The target is the acyl-coenzyme A thioesterase 13-like protein of Periplaneta americana.

Target sequence: MSRNGLKFMESLFKKLVTAKDIDRVLENVKITNVGEGSLQAELLLAPEHQNKRGTLHGGMTATLVDMLSTMALMTHEVGVPGVTVDLHISYLKTATTGETVVIDCNTLKAGKSLAFLDIELKMKETGKLIAKASHTKHIGSV

Starting nanobody, numbered sequentially along the chain: QVQLQESGGGLVQAGGSLRLSCAASGSNFRNYLVGWYRQAPGKQREFVAISFKGLIKYAGSVKGRFTISRDNAKNTVYLQMNSLEPEDTAVYYCNVDDEGDDYWGQGTQVTVSA

The predicted pose of the binder on its target:
């Protein structure tokens, strides 16, 4: 499952980020693992990911959380993207260009109407938490 | 192995509409990532639209004018093209991704005259 799921999710992700829209800011994200309702990815931070203070832009973090946790949900047996109801992000530590961030996304619960996703961003080298997020999505009928 | 056959191309005047169809083989169609791409003479093939389990994305140049849809019972994906412009002239290709493996149709010509 994870190897076949990883190949497909990598292909889907590539097609989503090469559409030359706002999602292209994620083009250098690499998906490293896929489970059942879970996805892990990495991003080597570059200048285009920075805010004016030279650290990972809060909006970039939100974009990572939104897109990658939705893809994690799509690996769950419910298999749908859903619609965001709530997205909450705690920004705990800065990260800068040249550092690699690991994004770890997990579906905590996917019910009939709602899915609850947990996301952590960590510094790859140290394992220290950069950001913690909760994402609630409506997954009712399509 | 997925086999794809596009149809519905042709010549149309600017402002007109066409509907492209792509019939796909296989029993796993429901789980395919399906899409449309196009290639104008002398240019690289470019993304038009994709669909996967309710996820739909369009190229900016066609958003609002083109609609991708699928009929899982008929193993068919569609592209409804409205308000066509001469810049939409291209060979349109159906694409299917089955578990990370890409399959392509032979393409259908769409020509939009001024």
């Amino acid at each position: 499952m994870s190897r076949n799921g990883l190949k497909f999710m990598e292909s889907l992700f590539k097609k989503l980020v090469t559409a030359k829209d706002i999602d292209r800011v994620l083009e250098n994200v690499k998906i490293t693992n896929v489970g059942e309702g879970s996805l892990q990815a990495e991003l080597l931070l570059a200048p285009e990911h920075q805010n004016k203070r030279g650290t990972l832009h809060g909006g970039m973090t939100a974009t990572l959380v939104d897109m990658l946790s939705t893809m994690a949900l799509m690996t769950h047996e419910v298999g749908v993207p859903g619609v965001t109801v709530d997205l909450h992000i705690s920004y705990l530590k800065t990260a800068t260009t040249g550092e690699t961030v690991v994004i770890d996304c997990n579906t905590l619960k996917a019910g009939k109407s709602l899915a609850f996703l947990d996301i952590e961003l960590k510094m790859k080298e140290t394992g220290k938490l950069i950001a913690k997020a909760s994402h609630t999505k409506h997954i009712g009928s399509v | 192995q997925v086999q794809l056959q596009e149809s519905g191309g042709g010549l149309v005047q600017a402002g007109g509409s066409l509907r492209l169809s792509c019939a796909a083989s296989g029993s796993n169609f429901r789980n395919y990532l399906v899409g449309w791409y196009r290639q104008a003479p002398g240019k690289q093939r470019e993304f038009v639209a994709i669909s996967f389990k309710g996820l739909i994305k369009y190229a900016g140049s066609v958003k609002g004018r083109f609609t991708i849809s699928r009929d899982n019972a008929k193993n068919t994906v569609y592209l409804q093209m409205n308000s066509l412009e001469p810049e939409d002239t291209a060979v349109y290709y159906c694409n299917v991704d089955d578990e990370g493996d890409d399959y392509w149709g032979q393409g259908t010509q769409v020509t939009v005259s001024a």

Every structure and every change in binding described here is a prediction, not a measurement.

The first mutant, I50→E/D97→N, is computed to be strongly unfavorable. In the starting binder, I50 in CDR2 rests against target K15 and L16, while D97 in CDR3 touches F8, hydrogen-bonds to S11 and forms a salt bridge with K15. The mutant cannot be placed reliably. Adding charge at a nonpolar contact and removing it from a salt bridge could each be costly.

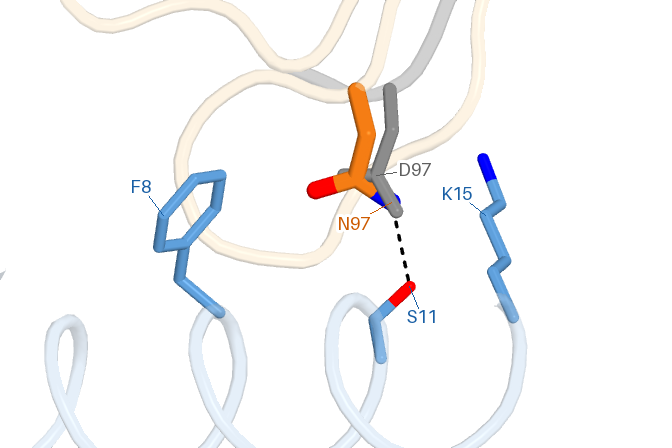
D97→N beside target F8, S11 and K15, with the old side chain gray, the new one orange and target residues blue. The close-ups each come from a single predicted structure, whose polar contacts are dashed; the text goes by what most predictions agree on, which may be fewer bonds.

G54→R/E99→I is computed to be unfavorable. Binder G54 in CDR2 only grazes target P81, and E99 in CDR3 only brushes K7 and F8. With no trustworthy model of the new complex, these faint contacts leave the result unexplained.

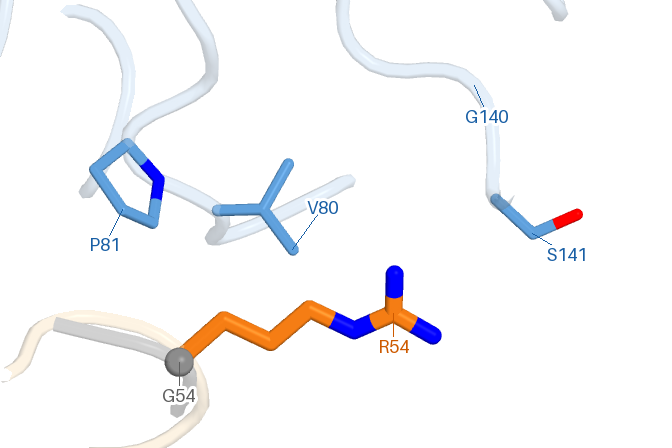
G54→R with target V80, P81, G140 and S141.

R30→S/F52→W is computed to be favorable and becomes the running best. Position 30 in CDR1 makes no lasting contact with either side chain. In CDR2, W52 keeps the phenylalanine's contacts with target F8, L12 and M74 and also reaches M9. Binder K53 gains a hydrogen bond to the M74 backbone, while L55 leaves target P81. A broader ring plausibly suits this hydrophobic patch, though the swaps are not tested separately.

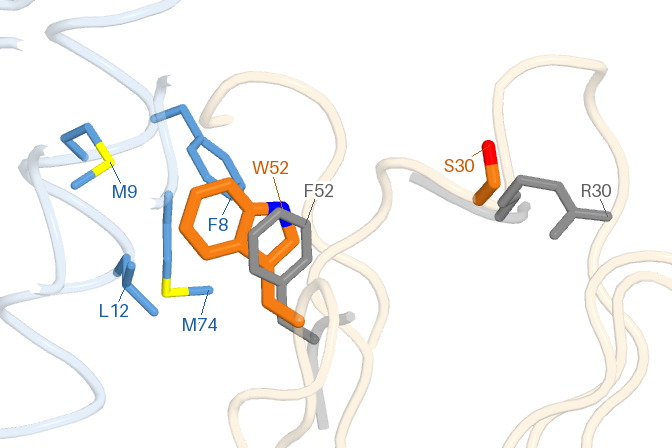
F52→W and R30→S, shown with target F8, M9, L12 and M74.

For K57→N/G100→Y, the computed effect is highly unfavorable. Binder K57 in CDR2 lies against target L16 and A19, hydrogen-bonds to the L16 backbone and pairs with D21 and D23. Short, neutral asparagine cannot make those salt bridges. Tyrosine, meanwhile, adds bulk where CDR3's G100 skims target K7, F8 and S11. No dependable pose emerges to show which matters more.

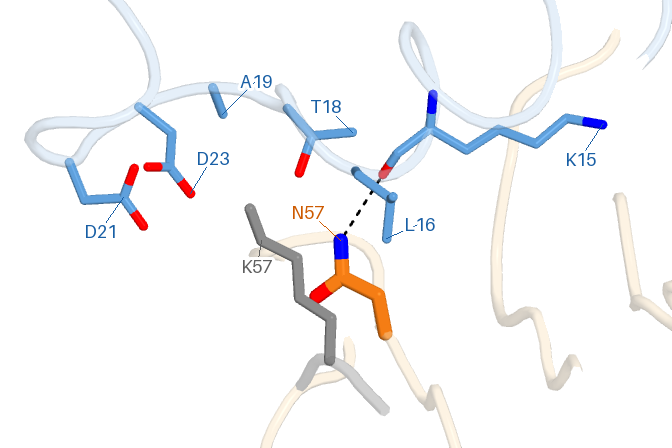
K57→N with target K15, L16, T18, A19, D21 and D23.

The single swap L33→D is computed to be strongly unfavorable. Binder L33 in CDR1 sits against target F8, L12 and K15. Aspartate still touches F8 and L12 and even forms a salt bridge with K15. The likely lesson is that a new ion pair cannot repay the cost of stripping water from a carboxylate pressed against hydrophobic side chains.

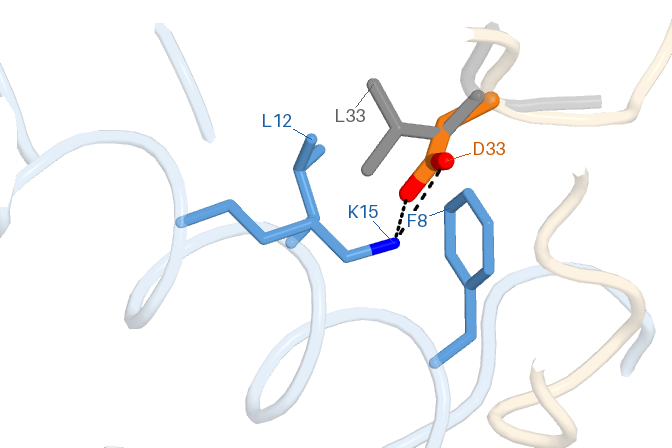
L33→D with target F8, L12 and K15.

L55→V/G100→A also comes out as strongly unfavorable in the computation. Binder L55 in CDR2 contacts target L16 and M74, which a shorter valine might struggle to reach. Alanine adds just a methyl group at position 100, but it restricts the backbone more than glycine does. The mutant's placement is uncertain, so both explanations remain guesses.

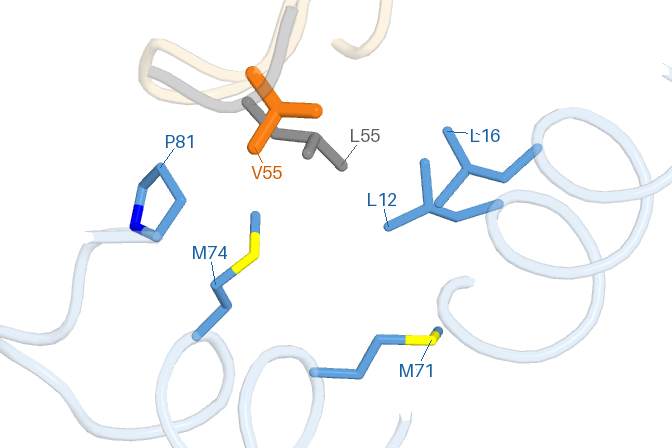
L55→V with target L12, L16, M71, M74 and P81.

L33→M/K53→I is computed to be unfavorable. Binder M33 keeps leucine's contacts with target F8, L12 and K15. I53 in CDR2 touches target R3 and M74 but cannot make lysine's hydrogen bond to the M74 backbone. Binder W52 picks up R3 and L55 regains P81, while K57 stops resting on L16. The lost hydrogen bond may matter, as may methionine's greater flexibility.

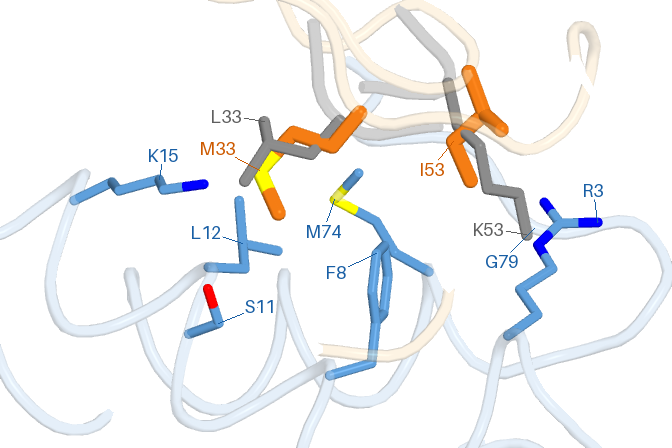
K53→I and L33→M with target R3, F8, S11, L12, K15, M74 and G79.

Computed to be favorable, E99→A joins the running best. Binder E99 by now touches and hydrogen-bonds to target N4, and alanine keeps only the touch. Binder L55 also loses contact with target L16, and N95 loses a hydrogen bond to K15. The contacts do not explain the gain, though removing one charge from an acidic CDR3 might ease repulsion within the loop.

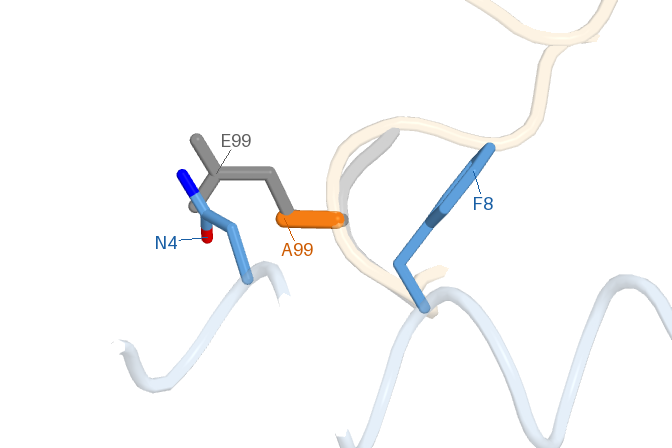
E99→A with target N4 and F8.

N31→M/I50→F is computed to be favorable, and both swaps are carried forward. Binder I50 has only a glancing hold on target K15 and L16 at this stage, whereas F50 lies against both and adds L12, probably filling the space beside the helix better. In CDR1, M31 meets target R3, where asparagine had no steady partner. Binder N28 and A99 also contact R3, and D98 forms a salt bridge with it, while W52 lets go of M9 and A99 of N4. Either swap could be responsible for the gain.

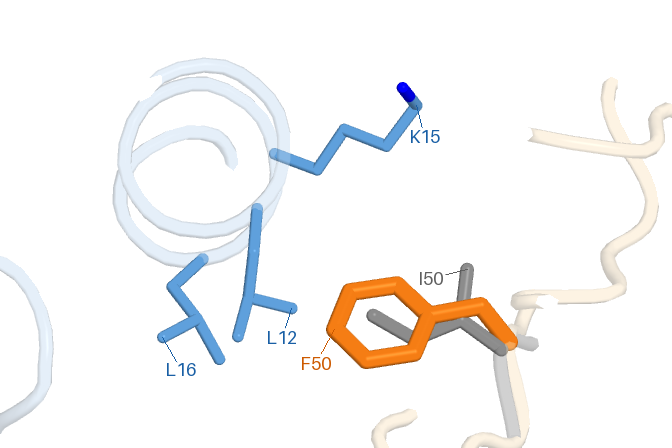
I50→F with target L12, K15 and L16.

With K53→Y/G100→R, the computed outcome is very unfavorable. In the running best, K53 hydrogen-bonds to the backbone of target M74, H76 and G79. Lysine's flexible, charged tip suits a cluster of carbonyls, and tyrosine is unlikely to match it. Arginine at position 100 could also bring positive charge near target K7. There is no reliable pose against which to check either idea.

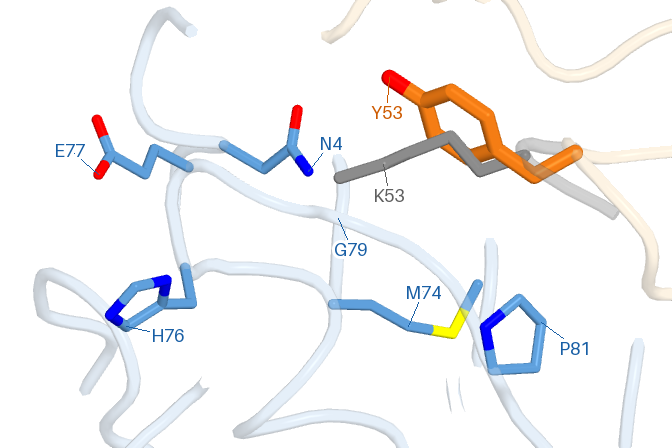
K53→Y with target N4, M74, H76, E77, G79 and P81.

F50→V/D97→Y is computed to be strongly unfavorable. Valine shrinks the binder side chain that covers target L12, K15 and L16, and tyrosine removes the carboxylate that engages S11 and K15. The model cannot settle on a placement, and this pair alone does not assign the blame.

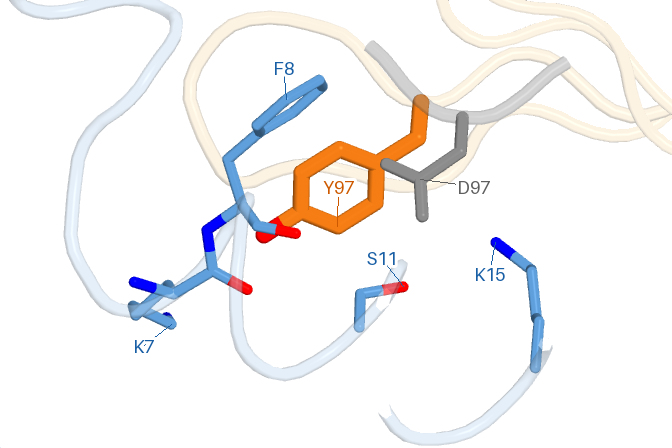
D97→Y, from the double mutant, with target K7, F8, S11 and K15.

D97→Y by itself is computed to be strongly unfavorable too. The ring lies against target K7, F8 and S11 and hydrogen-bonds to the K7 backbone. Binder Y37 gains a hydrogen bond to K15, and W52 reaches N4 and M9. However, position 97 gives up its hydrogen bond to S11 and its salt bridge to K15, and binder D101 and D102 lose their bridges to K7 and K15, respectively. Extra packing apparently cannot replace this charged network. This swap could account for the previous result, leaving valine at 50 unjudged.

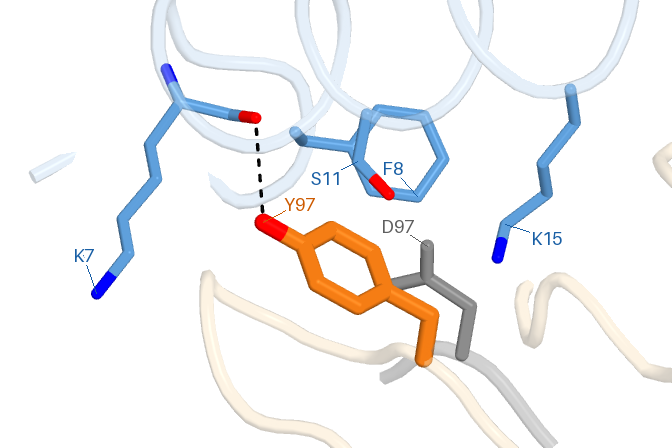
D97→Y as a single swap, with target K7, F8, S11 and K15.

The computation rates G100→T as strongly unfavorable. Glycine skims target K7, F8 and S11, while threonine only grazes N4. Binder D97 loses its bonds to S11 and K15, and N28 leaves R3, although Y37 gains contact with K15, W52 with M9 and A99 with F8. Glycine probably allows the loop shape or close approach that positions D97. That would fit the earlier mutants with tyrosine, alanine or arginine here, though each carried a second swap.

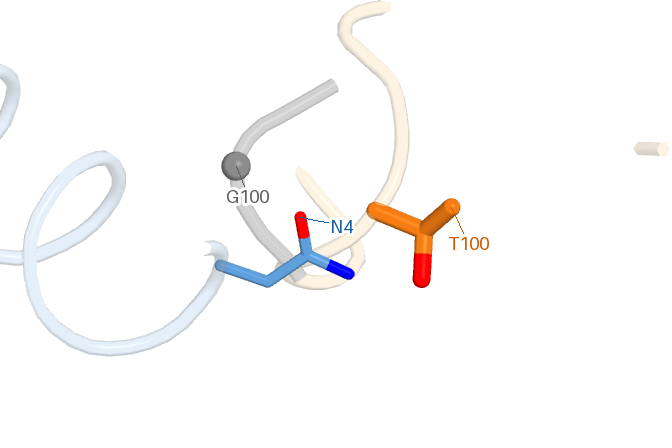
G100→T with target N4, the old binder laid onto the new pose.

D98→H is computed to be roughly neutral, and the running best keeps its aspartate. The salt bridge from this CDR3 position to target R3 disappears, and histidine finds no steady partner. Binder N28 and A99 also release R3, while W52 regains M9. These contacts with R3, near the start of the target chain, seem to be worth little or easily offset.

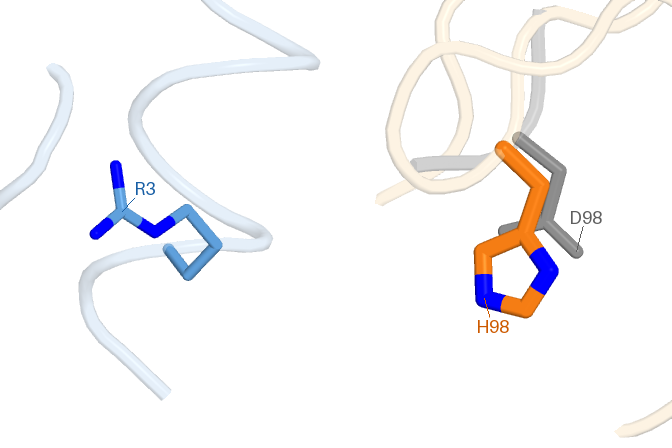
D98→H with target R3.

L33→W/G100→F is computed to be highly unfavorable, and no credible pose is found. Tryptophan may be too large for the space binder L33 fills against target F8, L12 and K15. However, replacing G100 was very costly on its own with threonine, so this mutant says little about tryptophan.

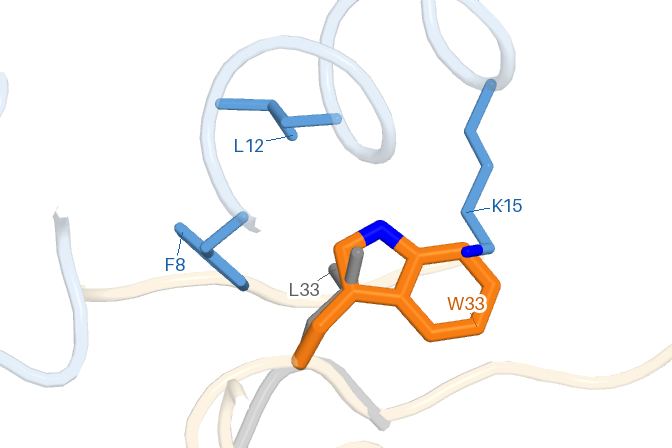
L33→W with target F8, L12 and K15, the mutant laid onto the earlier design's pose.

The best design overall carries R30→S/N31→M/I50→F/F52→W/E99→A. Its interface is modelled with confidence, and it is predicted to bind far better than the starting nanobody.

Final sequence: QVQLQESGGGLVQAGGSLRLSCAASGSNFSMYLVGWYRQAPGKQREFVAFSWKGLIKYAGSVKGRFTISRDNAKNTVYLQMNSLEPEDTAVYYCNVDDAGDDYWGQGTQVTVSA

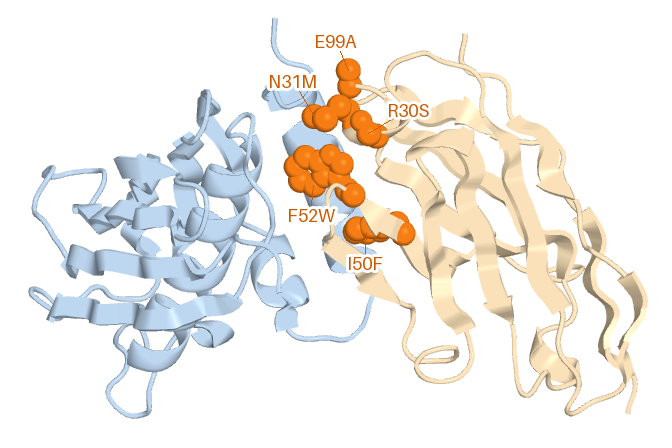
The whole final complex, with the target pale blue, the binder pale orange and side chains that differ from the start as orange spheres.

The predictions favor a binder that covers the hydrophobic surface formed by target F8, L12, L16 and M74. Leucines at binder positions 33 and 55 and aromatic rings at 50 and 52 serve this purpose, although each ring arrived with a second swap. Acid is best kept out of this patch, even when it can pair with target K15.

Around that core, the predictions favor complementary polar groups. Binder D97 engages target S11 and K15, supported by D102 at K15 and D101 at K7, and a tyrosine at 97 is a poor substitute. Binder K57 pairs with target D21 and D23, and K53 bonds to the backbone of M74, H76 and G79. Both lysines look worth keeping, though they were replaced only in double mutants.

In CDR3, the predictions prefer alanine to glutamate at 99 and favor keeping glycine at 100, despite its slight contact with the target. Binder M31 and D98 reach target R3, but the salt bridge there appears dispensable. Above all, the predictions argue against swaps that add contacts while breaking the charged network around target K7, S11 and K15.